A surface that mixes exposed aromatic rings and open backbone with charges of both signs poses a chemical problem: a binder must cover the nonpolar parts while accommodating the polar groups between them. Such a site lies on the target here, a thioredoxin-like fold domain-containing protein from Bacillales.

Target sequence: MNKNDLIEIFPSVVTNQTDCCDSDNNSEEGCCEESNQFFEESLELKEQLKEHFDKLVNVHLYNYELSMDRVLAQKKLSQLIQERGFGNISEDSVLRYVTPAVVVNGTLVSFATKPQMESVLKVLNK

Starting nanobody: QVQLVESGGGLVQPGGSLRLSCAASGFTLSTYYTAWFRQAPGKEREGVSWLSSDGRPPTYVDSVKDRFTISRHNANNTVYLQMNMLKPEDTAIYYCAAIDASRYIAGKDDFQYWGQGTQVTVSS

This is the structural model for those sequences.
């Protein structure tokens, strides 16, 4: 364990709105409300890391409303996906297709799937 | 016994379409992250499209987006790759791969199960 360890969490930009915006005239309150369960999974990982490591690692949860975070996420993820043999996904598309993602000390440990504590621990404990 | 079997490859003219199938046995695909990879002659195997187990939209590499569609049909435990507007550059052996969604995915070498591949040839 190294106090300089950096864990970067790239939350999903995807929402679950296809279930809510059916043309069948469902109850609109709560039905068409955007539910971002996929973002919550990234926040959950951040909380799990804080519980497990306290202040021993640095955890950055990207906020795409900040232009610097958005641009950096686009550049980092596009490069990492290509380096890992998954082909080329442009910076313009990468947040939609690759998030949620987890990067530990510059190494991509998961993408486009639920972020899990086990994947972080496996990399750090090597 | 876990197995992935691809089918649906063949010879097709440019602009044509093919539908690849990847049938799974020994496990339930809906709980797996699944992907299509391809390997052209003399090149490294590369990702084409992937589909998570949790309702996220599918992912495509830039060279195939808007032409290829990945889908999963849970009733027959099969993942499909619909390939439209095929180009000679799409010629390759196409592989289906899967990894348990409870595991991490950091690269193509992490996939647990691979099919034997199906040849797609796009030639006039």
């Amino acid at each position: 364990m190294n106090k300089n360890d950096l864990i970067e969490i790239f939350p999903s930009v995807v929402t679950n709105q296809t279930d809510c915006c059916d043309s069948d005239n469902n109850s609109e309150e709560g039905c068409c409300e955007e539910s971002n369960q996929f973002f919550e999974e990234s926040l959950e990982l951040k909380e799990q890391l804080k519980e497990h490591f306290d202040k021993l690692v640095n955890v950055h949860l990207y906020n795409y409303e900040l232009s610097m975070d958005r641009v950096l996420a686009q550049k980092k993820l596009s490069q990492l996906i290509q380096e890992r043999g998954f082909g080329n996904i442009s910076e313009d598309s990468v947040l939609r297709y690759v998030t949620p993602a987890v990067v530990v000390n510059g190494t991509l440990v998961s993408f486009a799937t639920k972020p899990q504590m086990e994947s972080v621990l496996k990399v750090l404990n090597k | 016994q876990v197995q992935l079997v691809e089918s649906g490859g063949g010879l097709v003219q440019p602009g044509g379409s093919l539908r690849l199938s990847c049938a799974a046995s020994g496990f339930t695909l809906s709980t797996y992250y699944t992907a299509w990879f391809r390997q052209a002659p003399g090149k490294e195997r590369e990702g084409v499209s992937w589909l998570s187990s949790d309702g996220r939209p599918p992912t495509y590499v830039d060279s195939v987006k808007d032409r290829f569609t990945i889908s999963r049909h849970n009733a027959n435990n099969t993942v499909y790759l619909q390939m439209n507007m095929l180009k000679p550059e799409d010629t390759a052996i196409y592989y289906c791969a899967a990894i348990d969604a409870s595991r991490y995915i950091a690269g193509k070498d992490d996939f647990q199960y691979w099919g034997q591949g199906t040849q797609v040839t796009v030639s006039s």

All structures and effects on binding described here were predicted by computer, not measured in a laboratory. Residues are numbered sequentially along each chain, without an antibody scheme.

At the start, binder Phe37, Trp50 and Phe111 gathered around target Phe86, while CDR2 reached target Glu41 and CDR3 lay beside target Lys122. Each variant was made from the best design so far, called the parent.

Arg56Lys underperformed the parent in silico. The CDR2 arginine had lain against target Phe38, Pro100 and Thr113 and formed a salt bridge with Glu41, whereas lysine could not be placed reliably. Since the charge was conserved, arginine's reach or flat guanidinium group probably mattered.

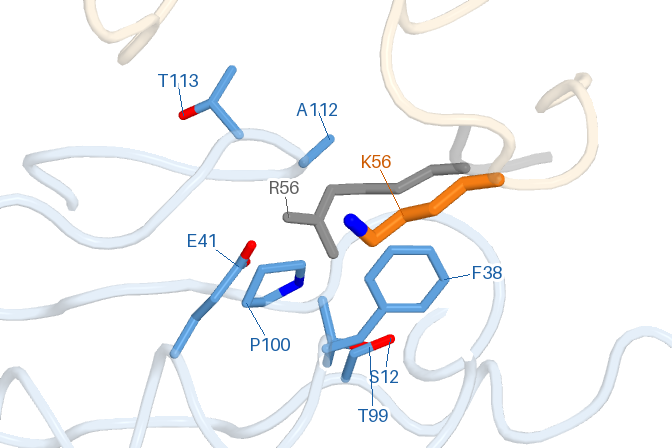
Arg56Lys near target Phe38, Glu41, Pro100 and Thr113, with the old side chain gray, the new one orange and target residues blue. Throughout, dashed lines are the polar contacts of just the one model drawn; the text follows the consensus of the predictions, so the two can differ.

Tyr104Ile, in CDR3, performed about as well as the parent and was not kept. Isoleucine met target Val109, Ser119 and Lys122 as tyrosine had, suggesting that these contacts did not require a ring.

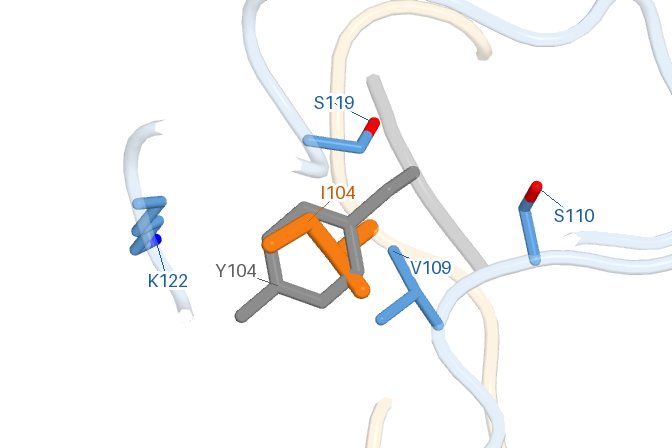
Tyr104Ile beside target Val109, Ser119 and Lys122.

Ser52Asn made little difference, and the parent stayed. In CDR2, asparagine turned a glancing contact with target Ala112 into a hydrogen bond to its backbone. Other contacts came and went, and losses such as that between binder Arg56 and target Thr113 may have offset the gain.

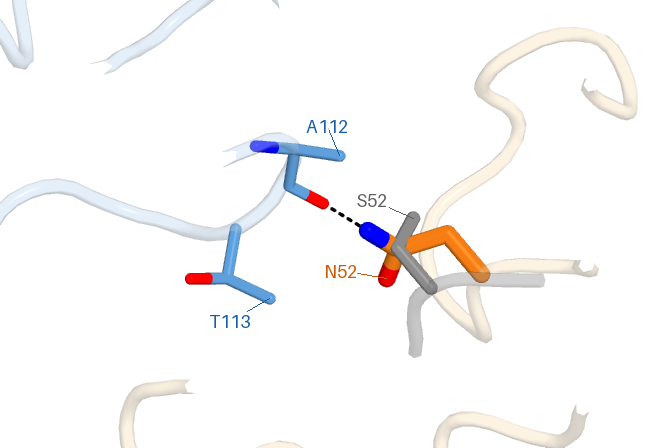
Ser52Asn beside target Ala112 and Thr113.

Arg103Leu outperformed the parent in silico and replaced it. The CDR3 arginine had held a positive charge near target Lys122, which the neutral leucine only grazed, so relief of repulsion is a likely explanation. Elsewhere, binder Asp110 gained a salt bridge with target Arg84, and binder Val61 and Ala106 reached target Ile89 and Leu108, respectively.

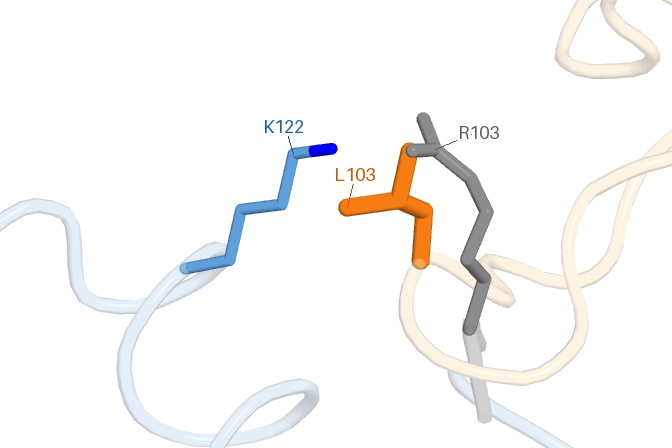
Arg103Leu beside target Lys122.

Tyr33Trp/Tyr104Arg roughly matched the new parent and was set aside. In CDR1, tryptophan replaced marginal contacts with packing against target Phe86, Phe111 and Ala112 and a hydrogen bond to the Ala112 backbone. Binder Tyr104 had by now settled against target Ser110, Phe111 and Thr113; arginine instead bonded to the backbone of target Val109 and approached the like-charged Arg84, whose salt bridge with binder Asp110 disappeared. The two changes may have cancelled.

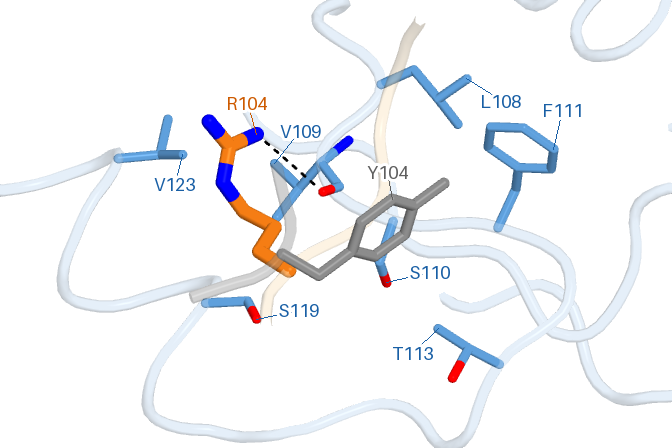
Tyr104Arg among target Val109, Ser110, Phe111 and Ser119.

Asp54Tyr underperformed by a wide margin in silico. The CDR2 aspartate had hydrogen-bonded to the backbone of target Lys114. Tyrosine spread across target Phe38, Glu41, Pro100, Thr113 and Lys114 and bonded to Glu41, but binder Arg56 lost its salt bridge and its contacts with target Phe38 and Thr113. The ring apparently won its place by displacing a more valuable neighbor.

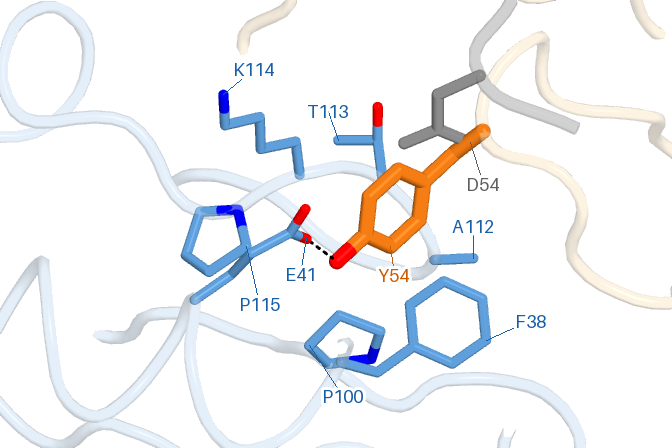
Asp54Tyr among target Phe38, Glu41, Pro100, Thr113 and Lys114.

With Tyr104Leu/Ile105Asp, the design underperformed in silico. Leucine kept a hydrogen bond from its backbone to target Ser119 but lost the ring's packing. Ile105 had rested against target Lys122, whereas aspartate only skirted target Arg84, Val109, Lys122 and Lys126, forming no salt bridge. This variant alone could not show which CDR3 change was responsible.

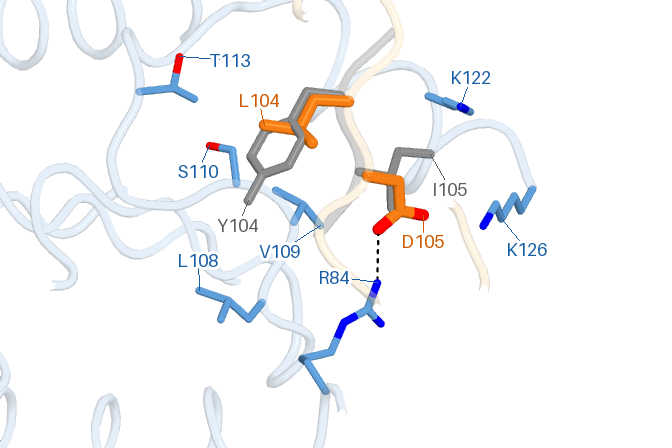
Tyr104Leu/Ile105Asp near target Arg84, Val109, Ser110 and Lys122.

Tyr33Phe/Asp100Pro outperformed the parent in silico, and both changes were carried forward. Lacking the hydroxyl, phenylalanine settled against target Phe111, Ala112 and Thr113, which tyrosine had only brushed. Neither residue at binder position 100 made a lasting target contact, although proline restricts the backbone and might have steadied CDR3. The benefit could have come from either change or both.

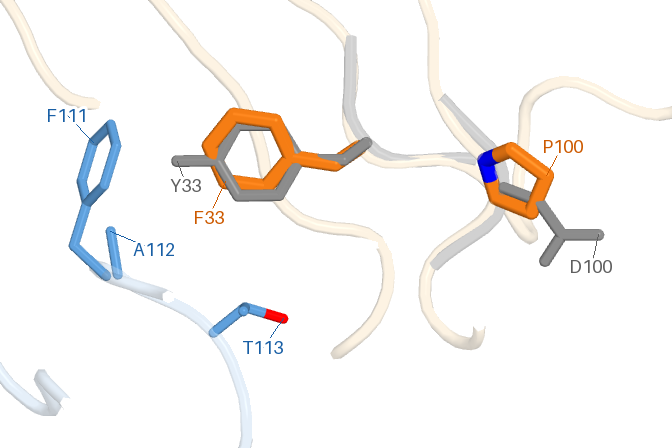
Tyr33Phe/Asp100Pro with target Phe111, Ala112 and Thr113.

Asp54Phe underperformed this parent in silico. The hydrogen bond to the backbone of target Lys114 gave way to packing against Thr113 and Lys114, and a new bond from binder Ser52 to target Ala112 evidently did not compensate. Binder Arg56 kept its contacts, which may explain why phenylalanine cost less than tyrosine had.

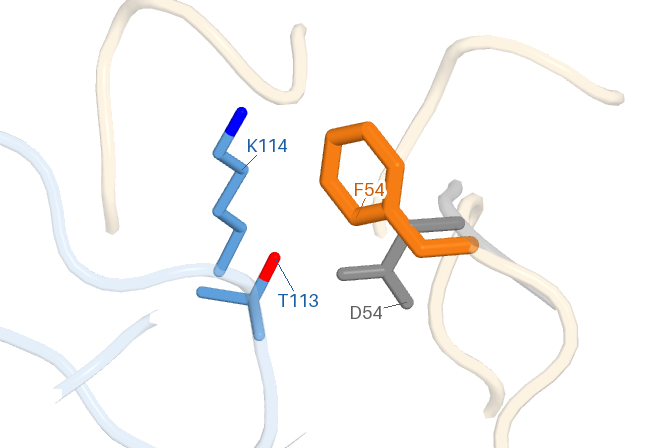
Asp54Phe beside target Thr113 and Lys114.

Thr59Val left predicted performance about level and was not adopted. Valine resembles threonine in shape, and both leaned on target Tyr97, so the hydroxyl at this CDR2 position seemed dispensable.

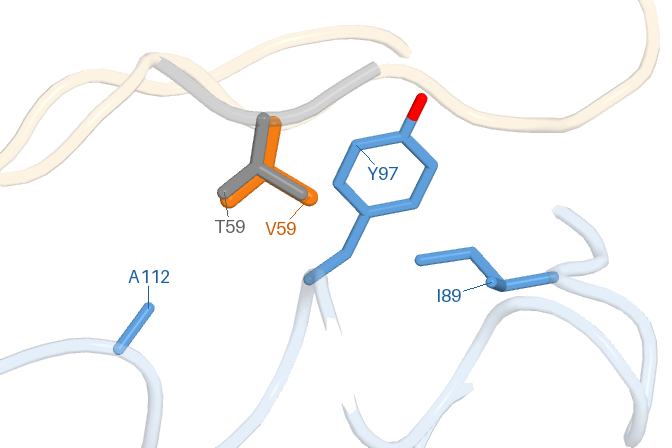
Thr59Val near target Ile89, Tyr97 and Ala112.

Tyr104Phe was on a par with the parent, which was retained. The ring still covered target Ser110, Phe111 and Thr113, and the hydrogen bond to target Ser119 survived, as it came from the binder's backbone. The tyrosine hydroxyl appeared to add little.

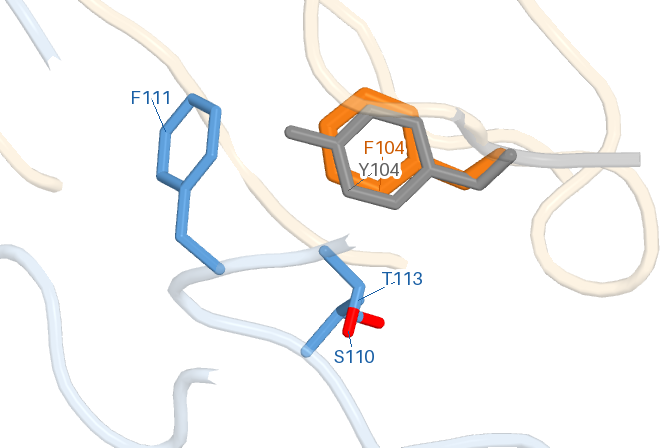
Tyr104Phe beside target Ser110, Phe111 and Thr113.

Phe33Met brought no clear difference and was not kept. Methionine still met target Thr113 but gave up Phe111 and Ala112, while binder Ile105 gained contact with target Ser119. The broader packing of phenylalanine thus did not seem essential.

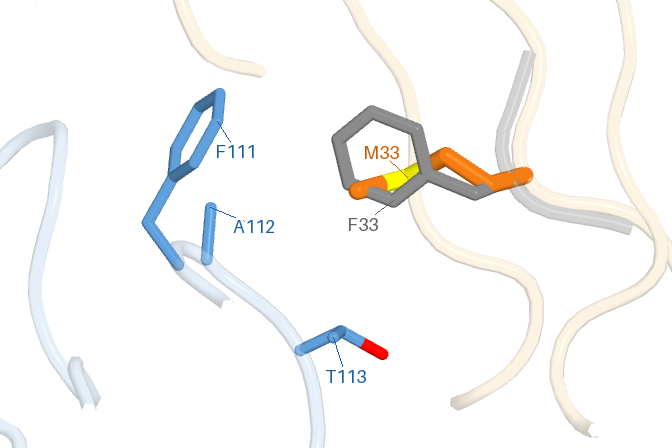
Phe33Met beside target Phe111, Ala112 and Thr113.

Arg56Asp greatly underperformed in silico. Where arginine had engaged target Phe38, Glu41, Pro100 and Thr113, no dependable placement emerged for aspartate. A short, negative side chain would be expected to forfeit the packing and repel Glu41, consistent with a larger penalty than lysine incurred.

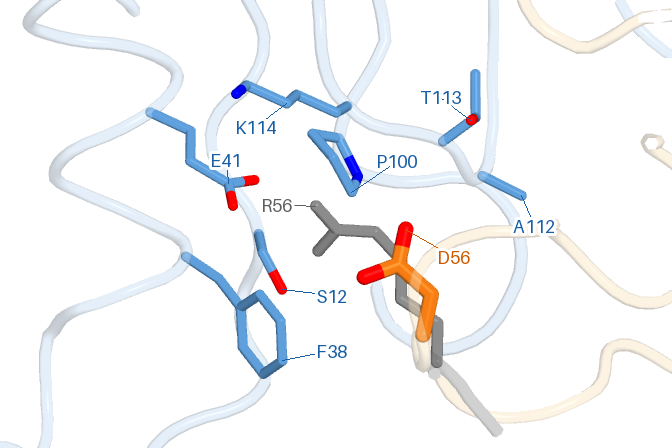
Arg56Asp near target Phe38, Glu41, Pro100 and Thr113.

Tyr104Leu alone performed much like the parent and did not replace it. Leucine lost contact with target Phe111 and Thr113 but retained Ser110 and the bond to Ser119. This tolerance pointed to Ile105Asp as the likelier liability in the earlier pair, although the parent had changed in between.

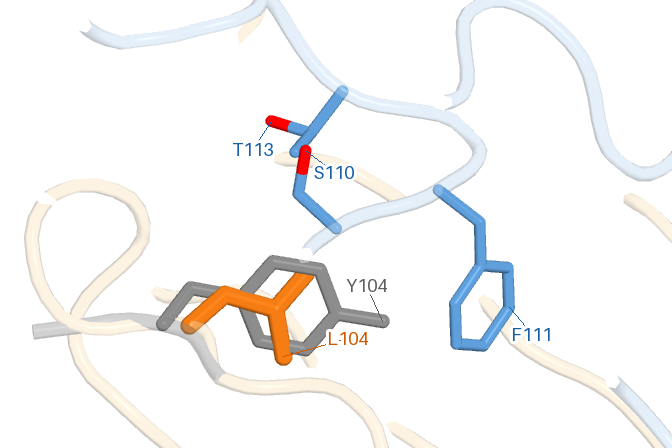
Tyr104Leu beside target Ser110, Phe111 and Thr113.

Thr59Asn outperformed the parent in silico and was adopted. Asparagine lay against target Tyr97 as threonine had, but binder Trp50 and Tyr60 now joined it there. Unlike threonine and valine, asparagine is unbranched at its beta carbon, which may have let these neighbors close in.

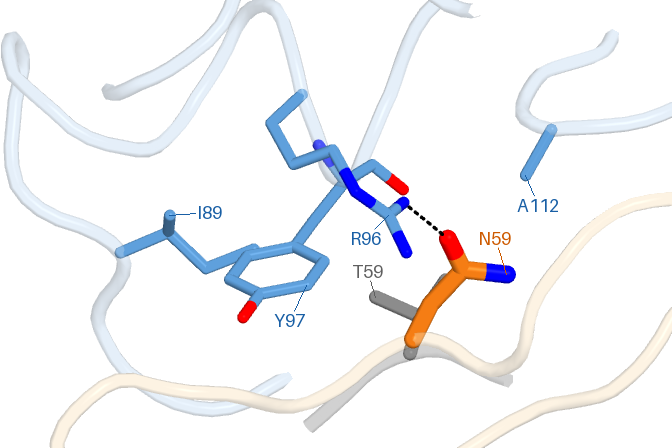
Thr59Asn near target Ile89, Arg96 and Tyr97.

The best design therefore carried Tyr33Phe/Thr59Asn/Asp100Pro/Arg103Leu. It far outperformed the starting nanobody in silico, and its interface was predicted with confidence.

Final sequence: QVQLVESGGGLVQPGGSLRLSCAASGFTLSTYFTAWFRQAPGKEREGVSWLSSDGRPPNYVDSVKDRFTISRHNANNTVYLQMNMLKPEDTAIYYCAAIPASLYIAGKDDFQYWGQGTQVTVSS

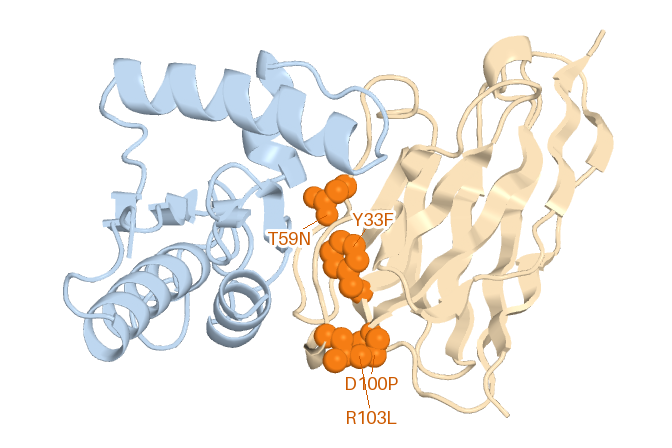
The final complex, with the target pale blue, the binder pale orange and side chains that differ from the start as orange spheres.

Against this target, the predictions favor arginine at binder position 56, paired with target Glu41, and aspartate rather than an aromatic ring at 54. They prefer neutral leucine to arginine at 103, near target Lys122, and asparagine at 59, where Trp50 and Tyr60 help enclose target Tyr97. Binder Phe33 and Pro100 are favored as a pair, though methionine also served at 33. Position 104 accepts several hydrophobic side chains, while 105 probably suits isoleucine better than aspartate. The binder's aromatic cluster around target Phe86 and its framework hydrogen bonds to the surrounding loop persisted, but were never varied. Above all, the predictions argue against replacing or crowding binder Arg56, even when the intruding side chain makes new contacts of its own.